Client: A loop isoleucine, touched by both helices of my minibinder, marks this site on a bacterial TrmH family RNA methyltransferase.

The target: MRPWPTENPPLIGIIDNIRSLHNVGAIFRSADGAGFGGLILCGITAQPPRAEIRKSALGAEDFVPWRYEKNTADAIKSSREAGYKIVALECNSSSKPLAEFMPGEKTALVTGNEFYGLNDEILQLCDEVRDLPMRGEKVSLNVSVAFGIAAYELAKHFDNK

The starting binder: NRSRSRFSGMSDEEREELIDILYKILDILYKLLSKYGPNSPISKYLKRMIKQVEKMLLELKSQ

Folding the sequences together gives this model.
């Protein structure tokens, strides 16, 4: 496991109360692939090492730095204090497409529970609420799939060459 | 605070096993919850059970 970096990486994830160990592992794999410098695992979100996380992460939990924070609000506040723009991944009446978002020097992507998403308390703490437009019959994506798409969309802004 | 936890006296191994079990129970409860309307009496009880399991997880994770 890599320690949490001493210099703030440009992209981090804040993982709010995800209950499925499979989804946690899949998020680690996407975070590694997209070049995220860390994941803050919040609340009931399971922490490595766990066998079920390993099954979907395929070792990515050893390469992506992570730390635990009991309260997601505290993770958001500390990340803002560290200079991160806080972007919630959630679809509601006021959300805007993620593709139109312009990341700052540092961005923290917040994703939420598989059933209820991100509650209003958490959304109110975020700087922006961004979605992945749904064009078919389904109204939402699996949280780990949504995270993966969002992670790669954000990573495009840090590909310098 | 370990001395105030209802889980004091568990070995580290027993605690980790219980955490794994609670995550499985939580998965089952959310699957059941998705089958019913949000205001049905069954959904209200499932939400209460989910809250209790989540509280147990948070207590175990703080040790």
């Amino acid at each position: 496991m890599r320690p949490w970096p001493t210099e703030n990486p440009p992209l981090i994830g804040i993982i709010d109360n995800i209950r499925s160990l499979h989804n946690v592992g899949a998020i680690f794999r996407s975070a590694d692939g997209a070049g995220f410098g860390g994941l803050i695992l919040c609340g009931i979100t399971a922490q490595p090492p766990r066998a079920e996380i390993r099954k979907s992460a395929l070792g990515a939990e050893d390469f992506v730095p992570w730390r635990y924070e009991k309260n997601t609000a505290d993770a958001i506040k500390s990340s803002r204090e560290a200079g991160y723009k806080i972007v919630a991944l959630e679809c509601n009446s006021s959300s805007k497409p993620l593709a139109e978002f312009m990341p700052g020097e540092k961005t923290a992507l917040v994703t939420g529970n598989e059933f209820y998403g991100l509650n209003d308390e958490i959304l109110q703490l975020c700087d922006e609420v961004r979605d992945l437009p749904m064009r078919g019959e389904k109204v939402s994506l699996n949280v780990s799939v949504a995270f993966g798409i969002a992670a790669y969309e954000l990573a495009k802004h840090f590909d310098n060459k | 605070n370990r001395s105030r936890s209802r889980f004091s006296g568990m070995s580290d191994e027993e605690r980790e096993e219980l955490i794994d079990i609670l995550y499985k129970i939580l998965d089952i409860l959310y699957k059941l919850l998705s089958k019913y309307g949000p205001n049905s009496p069954i959904s209200k009880y499932l939400k209460r059970m989910i809250k209790q399991v989540e509280k147990m997880l948070l207590e175990l994770k703080s040790q």

Consultant: The structures and binding changes we discuss are all computed, not measured.

Client: Binder I19 and D20, in helix 1, meet target R50 through packing and a salt bridge, respectively. What does I19D/D20E do to binding?

Consultant: It greatly weakens predicted binding. Binder D19 pairs with R50, but E20 hardly reaches it and E16 loses its own bridge. Placement of the acids seems to matter more than their number.

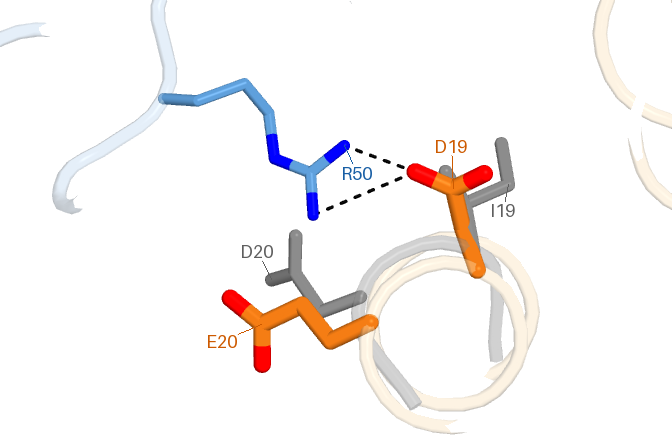
I19D/D20E beside target R50, with old side chains gray, new ones orange and target residues blue. Only one of the repeated predictions is pictured each time, with dashes for its possible hydrogen bonds; the discussion ignores those that don't recur across predictions.

Client: Binder Y23 rests on target L21, I44 and A46, hydrogen-bonding to the last two backbones, while D27 pairs with target R19. Is Y23H/D27Y an upgrade?

Consultant: No, a large predicted downgrade. Histidine keeps some packing but neither hydrogen bond, and the new tyrosine only grazes R19. Either loss could be responsible.

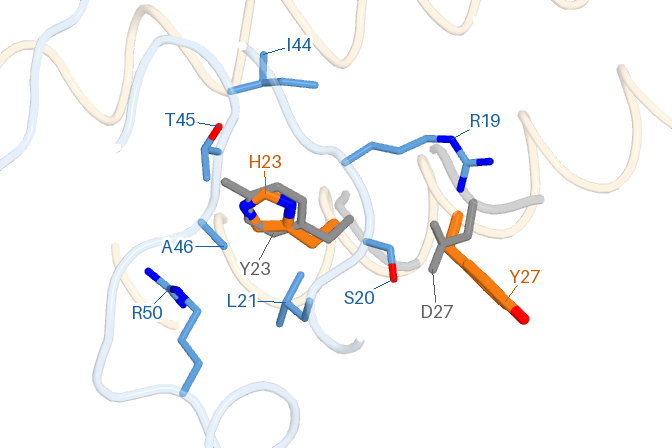
Y23H/D27Y with target R19, L21, I44 and A46.

Client: Binder I19 touches target R50, and Y30 lies against target R19 and F115. Is I19M/Y30F a better binder than the running best?

Consultant: No, they're predicted to be on par. Both replacements keep those contacts, which may explain the tie, though phenylalanine adds target Y116. The starting design stays.

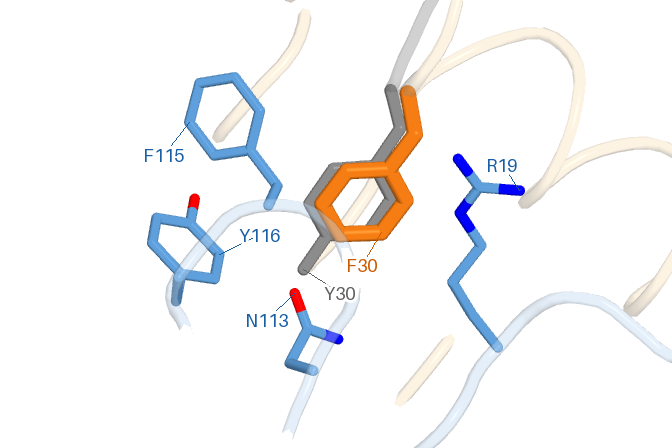
Y30F with target R19, F115 and Y116.

Client: In helix 2, binder L58 covers target G43 and I44. Binder K61 touches target I44 and Y68 and hydrogen-bonds to Q47 and the T45 backbone. How does binding shift with L58T/K61N?

Consultant: Upward in the prediction, making this mutant the running best. Threonine contacts target G43 and K70, binder L57 settles on I44, and asparagine bonds to the target backbone at G43, I44 and T45. Its short amide probably suits that loop, though the substitutions aren't separated.

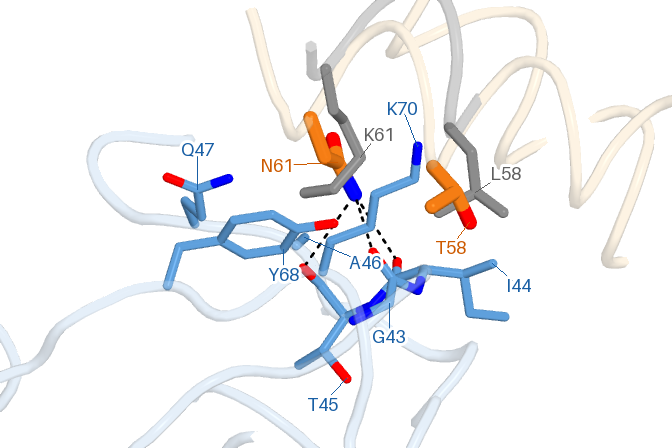
L58T/K61N with target G43, I44, T45, Y68 and K70.

Client: Binder N61 now holds that loop, and Y30 still meets target R19 and F115. Does Y30F/N61L bind less or more avidly?

Consultant: Far less avidly, as modelled. Phenylalanine again adds target Y116, but leucine's side chain cannot hydrogen-bond to the loop, which is the likelier problem.

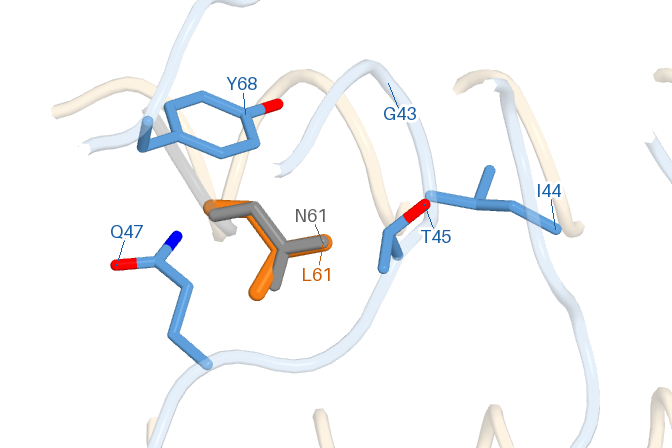
N61L with target G43, I44, T45 and Y68.

Client: Starting from those same contacts, is binding lower or higher after Y30D/N61F?

Consultant: Predicted binding is much lower. Aspartate leaves target F115 and pairs with R19, which loses its bridge to binder D27. Phenylalanine merely leans on target I44, without the loop bonds. Both changes may hurt.

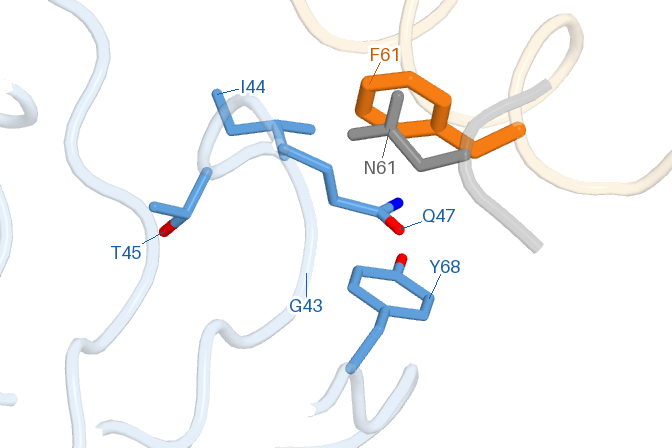
N61F with target G43, I44, T45 and Q47.

Client: Binder Y23 touches target L21 and A46 and bonds to the I44 and A46 backbones. What does Y23F alone do?

Consultant: It sharply weakens modelled binding. The ring still packs, now against target R19, L21 and I44, but both hydrogen bonds vanish. Only the hydroxyl is removed, so it appears crucial.

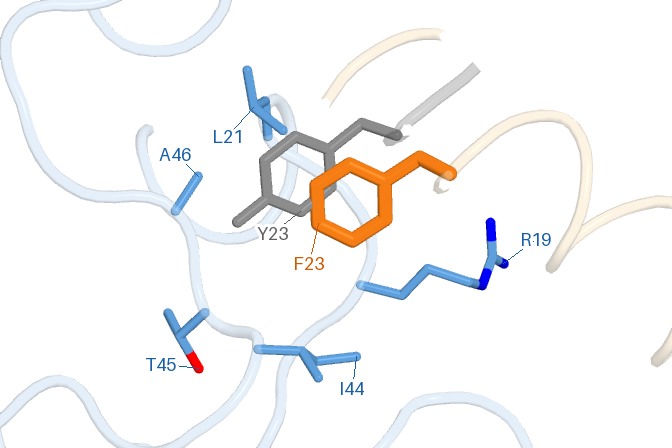
Y23F with target R19, L21, I44 and A46.

Client: Binder E54, in helix 2, sits against target I44. Is E54M an upgrade?

Consultant: Yes, a predicted upgrade, and it is carried forward. Methionine keeps I44 and adds target N17 and Y116. A flexible, nonpolar side chain plausibly suits the isoleucine better than a charged one.

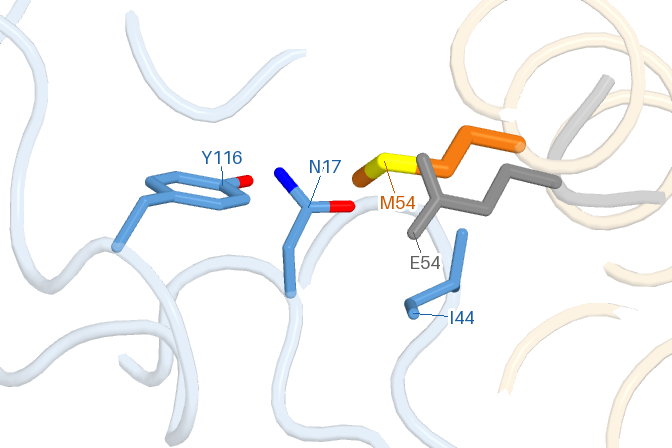
E54M with target N17, I44 and Y116.

Client: Binder Y30 now rests on target F115 and Y116, while L33 has no lasting contact. Is Y30M/L33V better than the running best?

Consultant: No, they're computed to be level, so neither substitution is kept. Methionine covers the same rings and valine stays uninvolved, suggesting that position 30 needn't be aromatic.

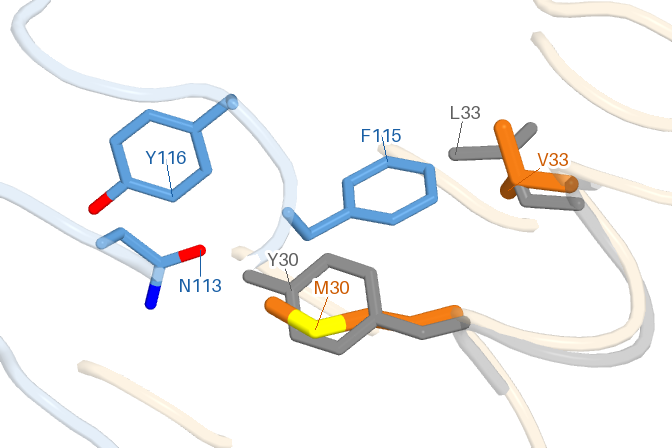
Y30M/L33V with target N113, F115 and Y116.

Client: Binder Y23 now lies against target R19, L21 and I44, with its backbone bonds intact, and L33 remains free. How does binding shift with Y23F/L33Q?

Consultant: Steeply downward in the prediction. The ring's packing survives and glutamine finds no steady partner, again implicating the missing hydroxyl.

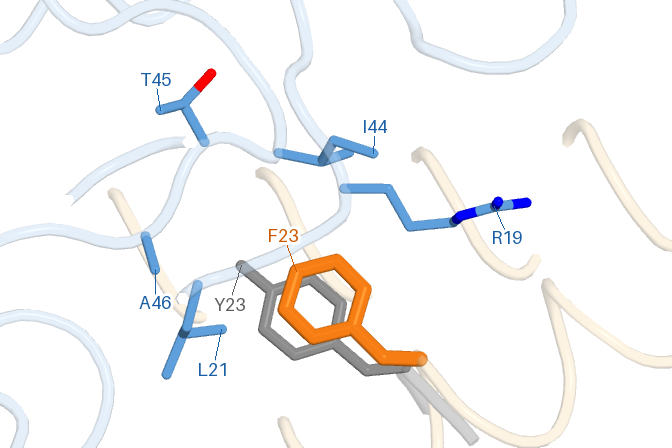
Y23F with target L21, I44 and A46.

Client: Alongside that tyrosine's loop bonds, binder D27 forms a salt bridge with target R19. Does Y23R/D27A bind less or more avidly?

Consultant: Much less avidly, by prediction. Arginine bonds to the target's R19 and I44 backbones but brings positive charge near target R50, while alanine forfeits the salt bridge. Both probably worsen the charge match.

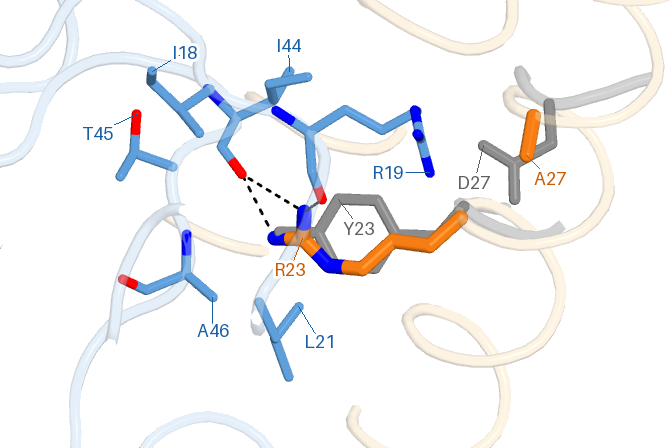
Y23R/D27A with target R19, L21, I44 and A46.

Client: Binder D20 pairs with target R50. Is binding lower or higher after D20Y?

Consultant: Far lower, as computed. Tyrosine only brushes target E52, apparently a poor exchange for a salt bridge.

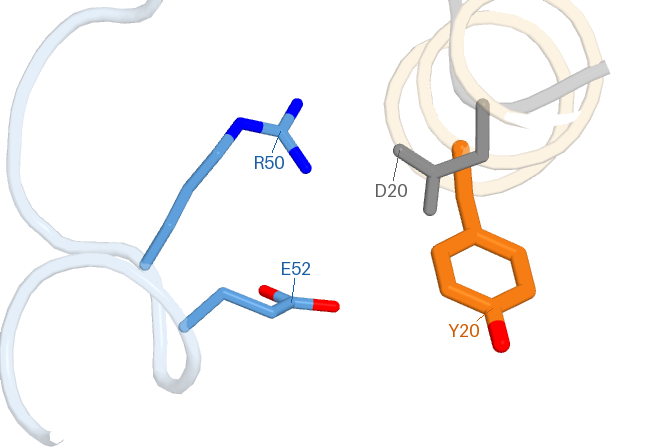
D20Y with target R50 and E52.

Client: Binder N61 bonds along the target's G43 to T45 backbone, and S62 skims target Y68 and K70. What does N61S/S62F do?

Consultant: It severely weakens predicted binding. The complex cannot be modelled reliably, so there are no contacts to explain why.

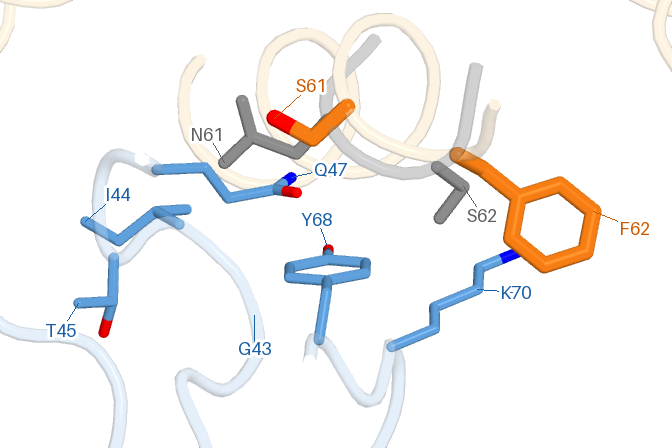
N61S/S62F with target G43, I44, T45, Y68 and K70.

Client: Binder E17, in helix 1, has no steady partner, and Y30 touches target F115 and Y116. Is E17K/Y30F an upgrade?

Consultant: Yes, a predicted upgrade and the new running best. Lysine makes no lasting contact and phenylalanine touches the same rings, so the contacts don't explain the gain, and neither substitution earns sole credit.

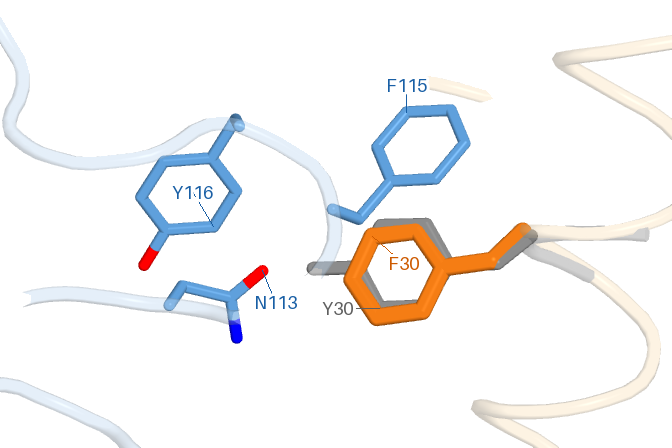
Y30F with target N113, F115 and Y116.

Client: Binder E16 pairs with target R50, and Y23 still bonds to the target's I44 and A46 backbones. Is E16N/Y23N better than the running best?

Consultant: No, it's predicted to be poorer. Binder N16 touches R50 without a salt bridge, and N23 retains only target R19, probably being too short to reach the loop.

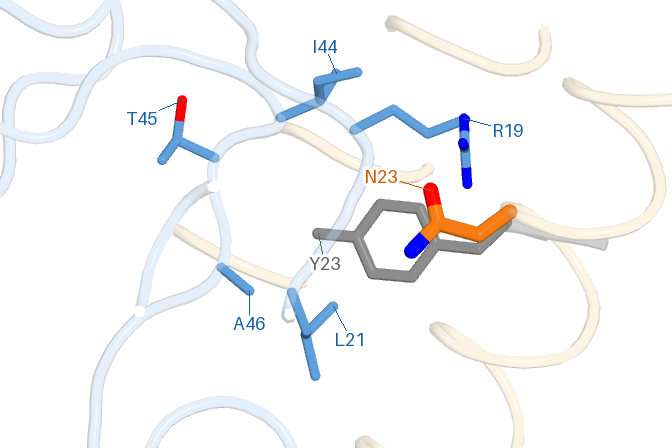
Y23N with target R19, L21, I44 and A46.

Client: Binder E16 has that same salt bridge, and T58 contacts target G43 and K70. How does binding shift with E16Q/T58W?

Consultant: Far downward, as modelled. Glutamine hydrogen-bonds to R50 and tryptophan to the K70 backbone, but the salt bridge goes, binder F30 loses target Y116, and binder M54 loses target N17. Lost charge or added bulk could be the cause.

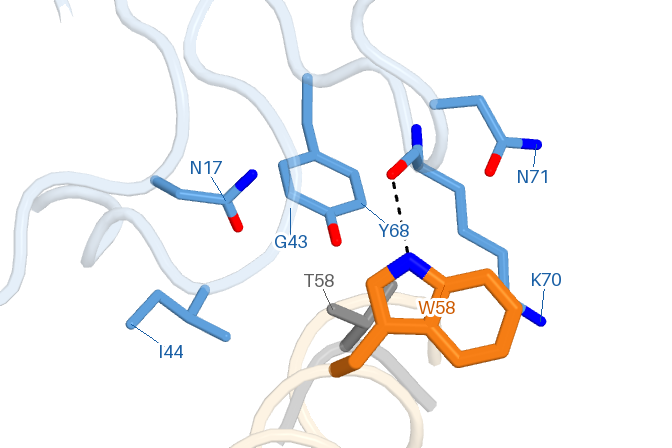
T58W with target N17, G43, I44 and K70.

Client: Given binder D20's salt bridge to target R50, does D20Q bind less or more avidly?

Consultant: Less avidly, in the prediction. Glutamine scarcely reaches R50, and binder Y23 loses its bond to target A46. As with tyrosine here, losing the charge pair is the likely cost.

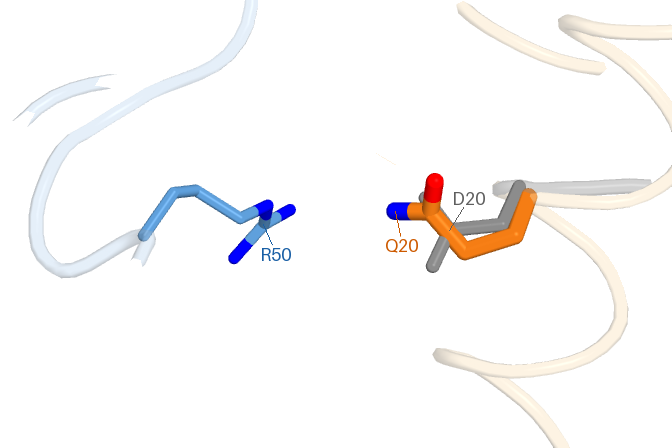
D20Q with target R50.

Client: Which design comes out best overall?

Consultant: The E17K/Y30F/E54M/L58T/K61N mutant, which is predicted to bind far better than the start.

Its sequence: NRSRSRFSGMSDEEREKLIDILYKILDILFKLLSKYGPNSPISKYLKRMIKQVMKMLTELNSQ

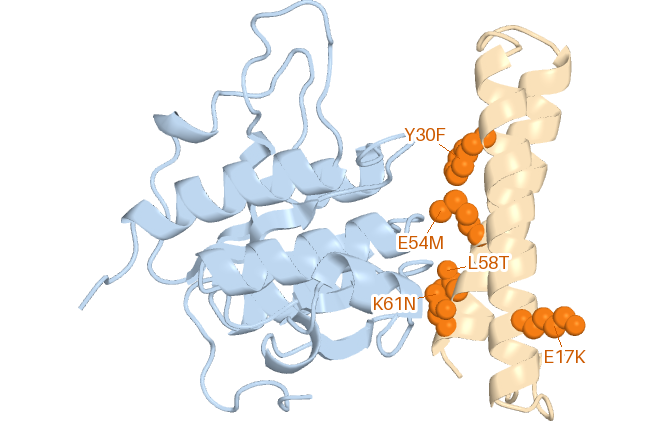
The final complex, with the target pale blue, the binder pale orange and side chains that differ from the start as orange spheres.

Client: What does this target want from a binder?

Consultant: On helix 1, the predictions favor tyrosine at 23, whose hydroxyl reaches the target's I44 and A46 backbones. They also favor acids facing the arginines: binder E16 and D20 for target R50, and binder D27 for target R19. Position 30 suits a sizeable hydrophobic side chain against target F115 and Y116.

On helix 2, they favor methionine at 54 beside target I44, and compact threonine at 58 together with asparagine at 61, which bonds to the loop backbone. They argue against replacing binder Y23, lengthening or neutralizing D20, or putting a nonpolar side chain at 61.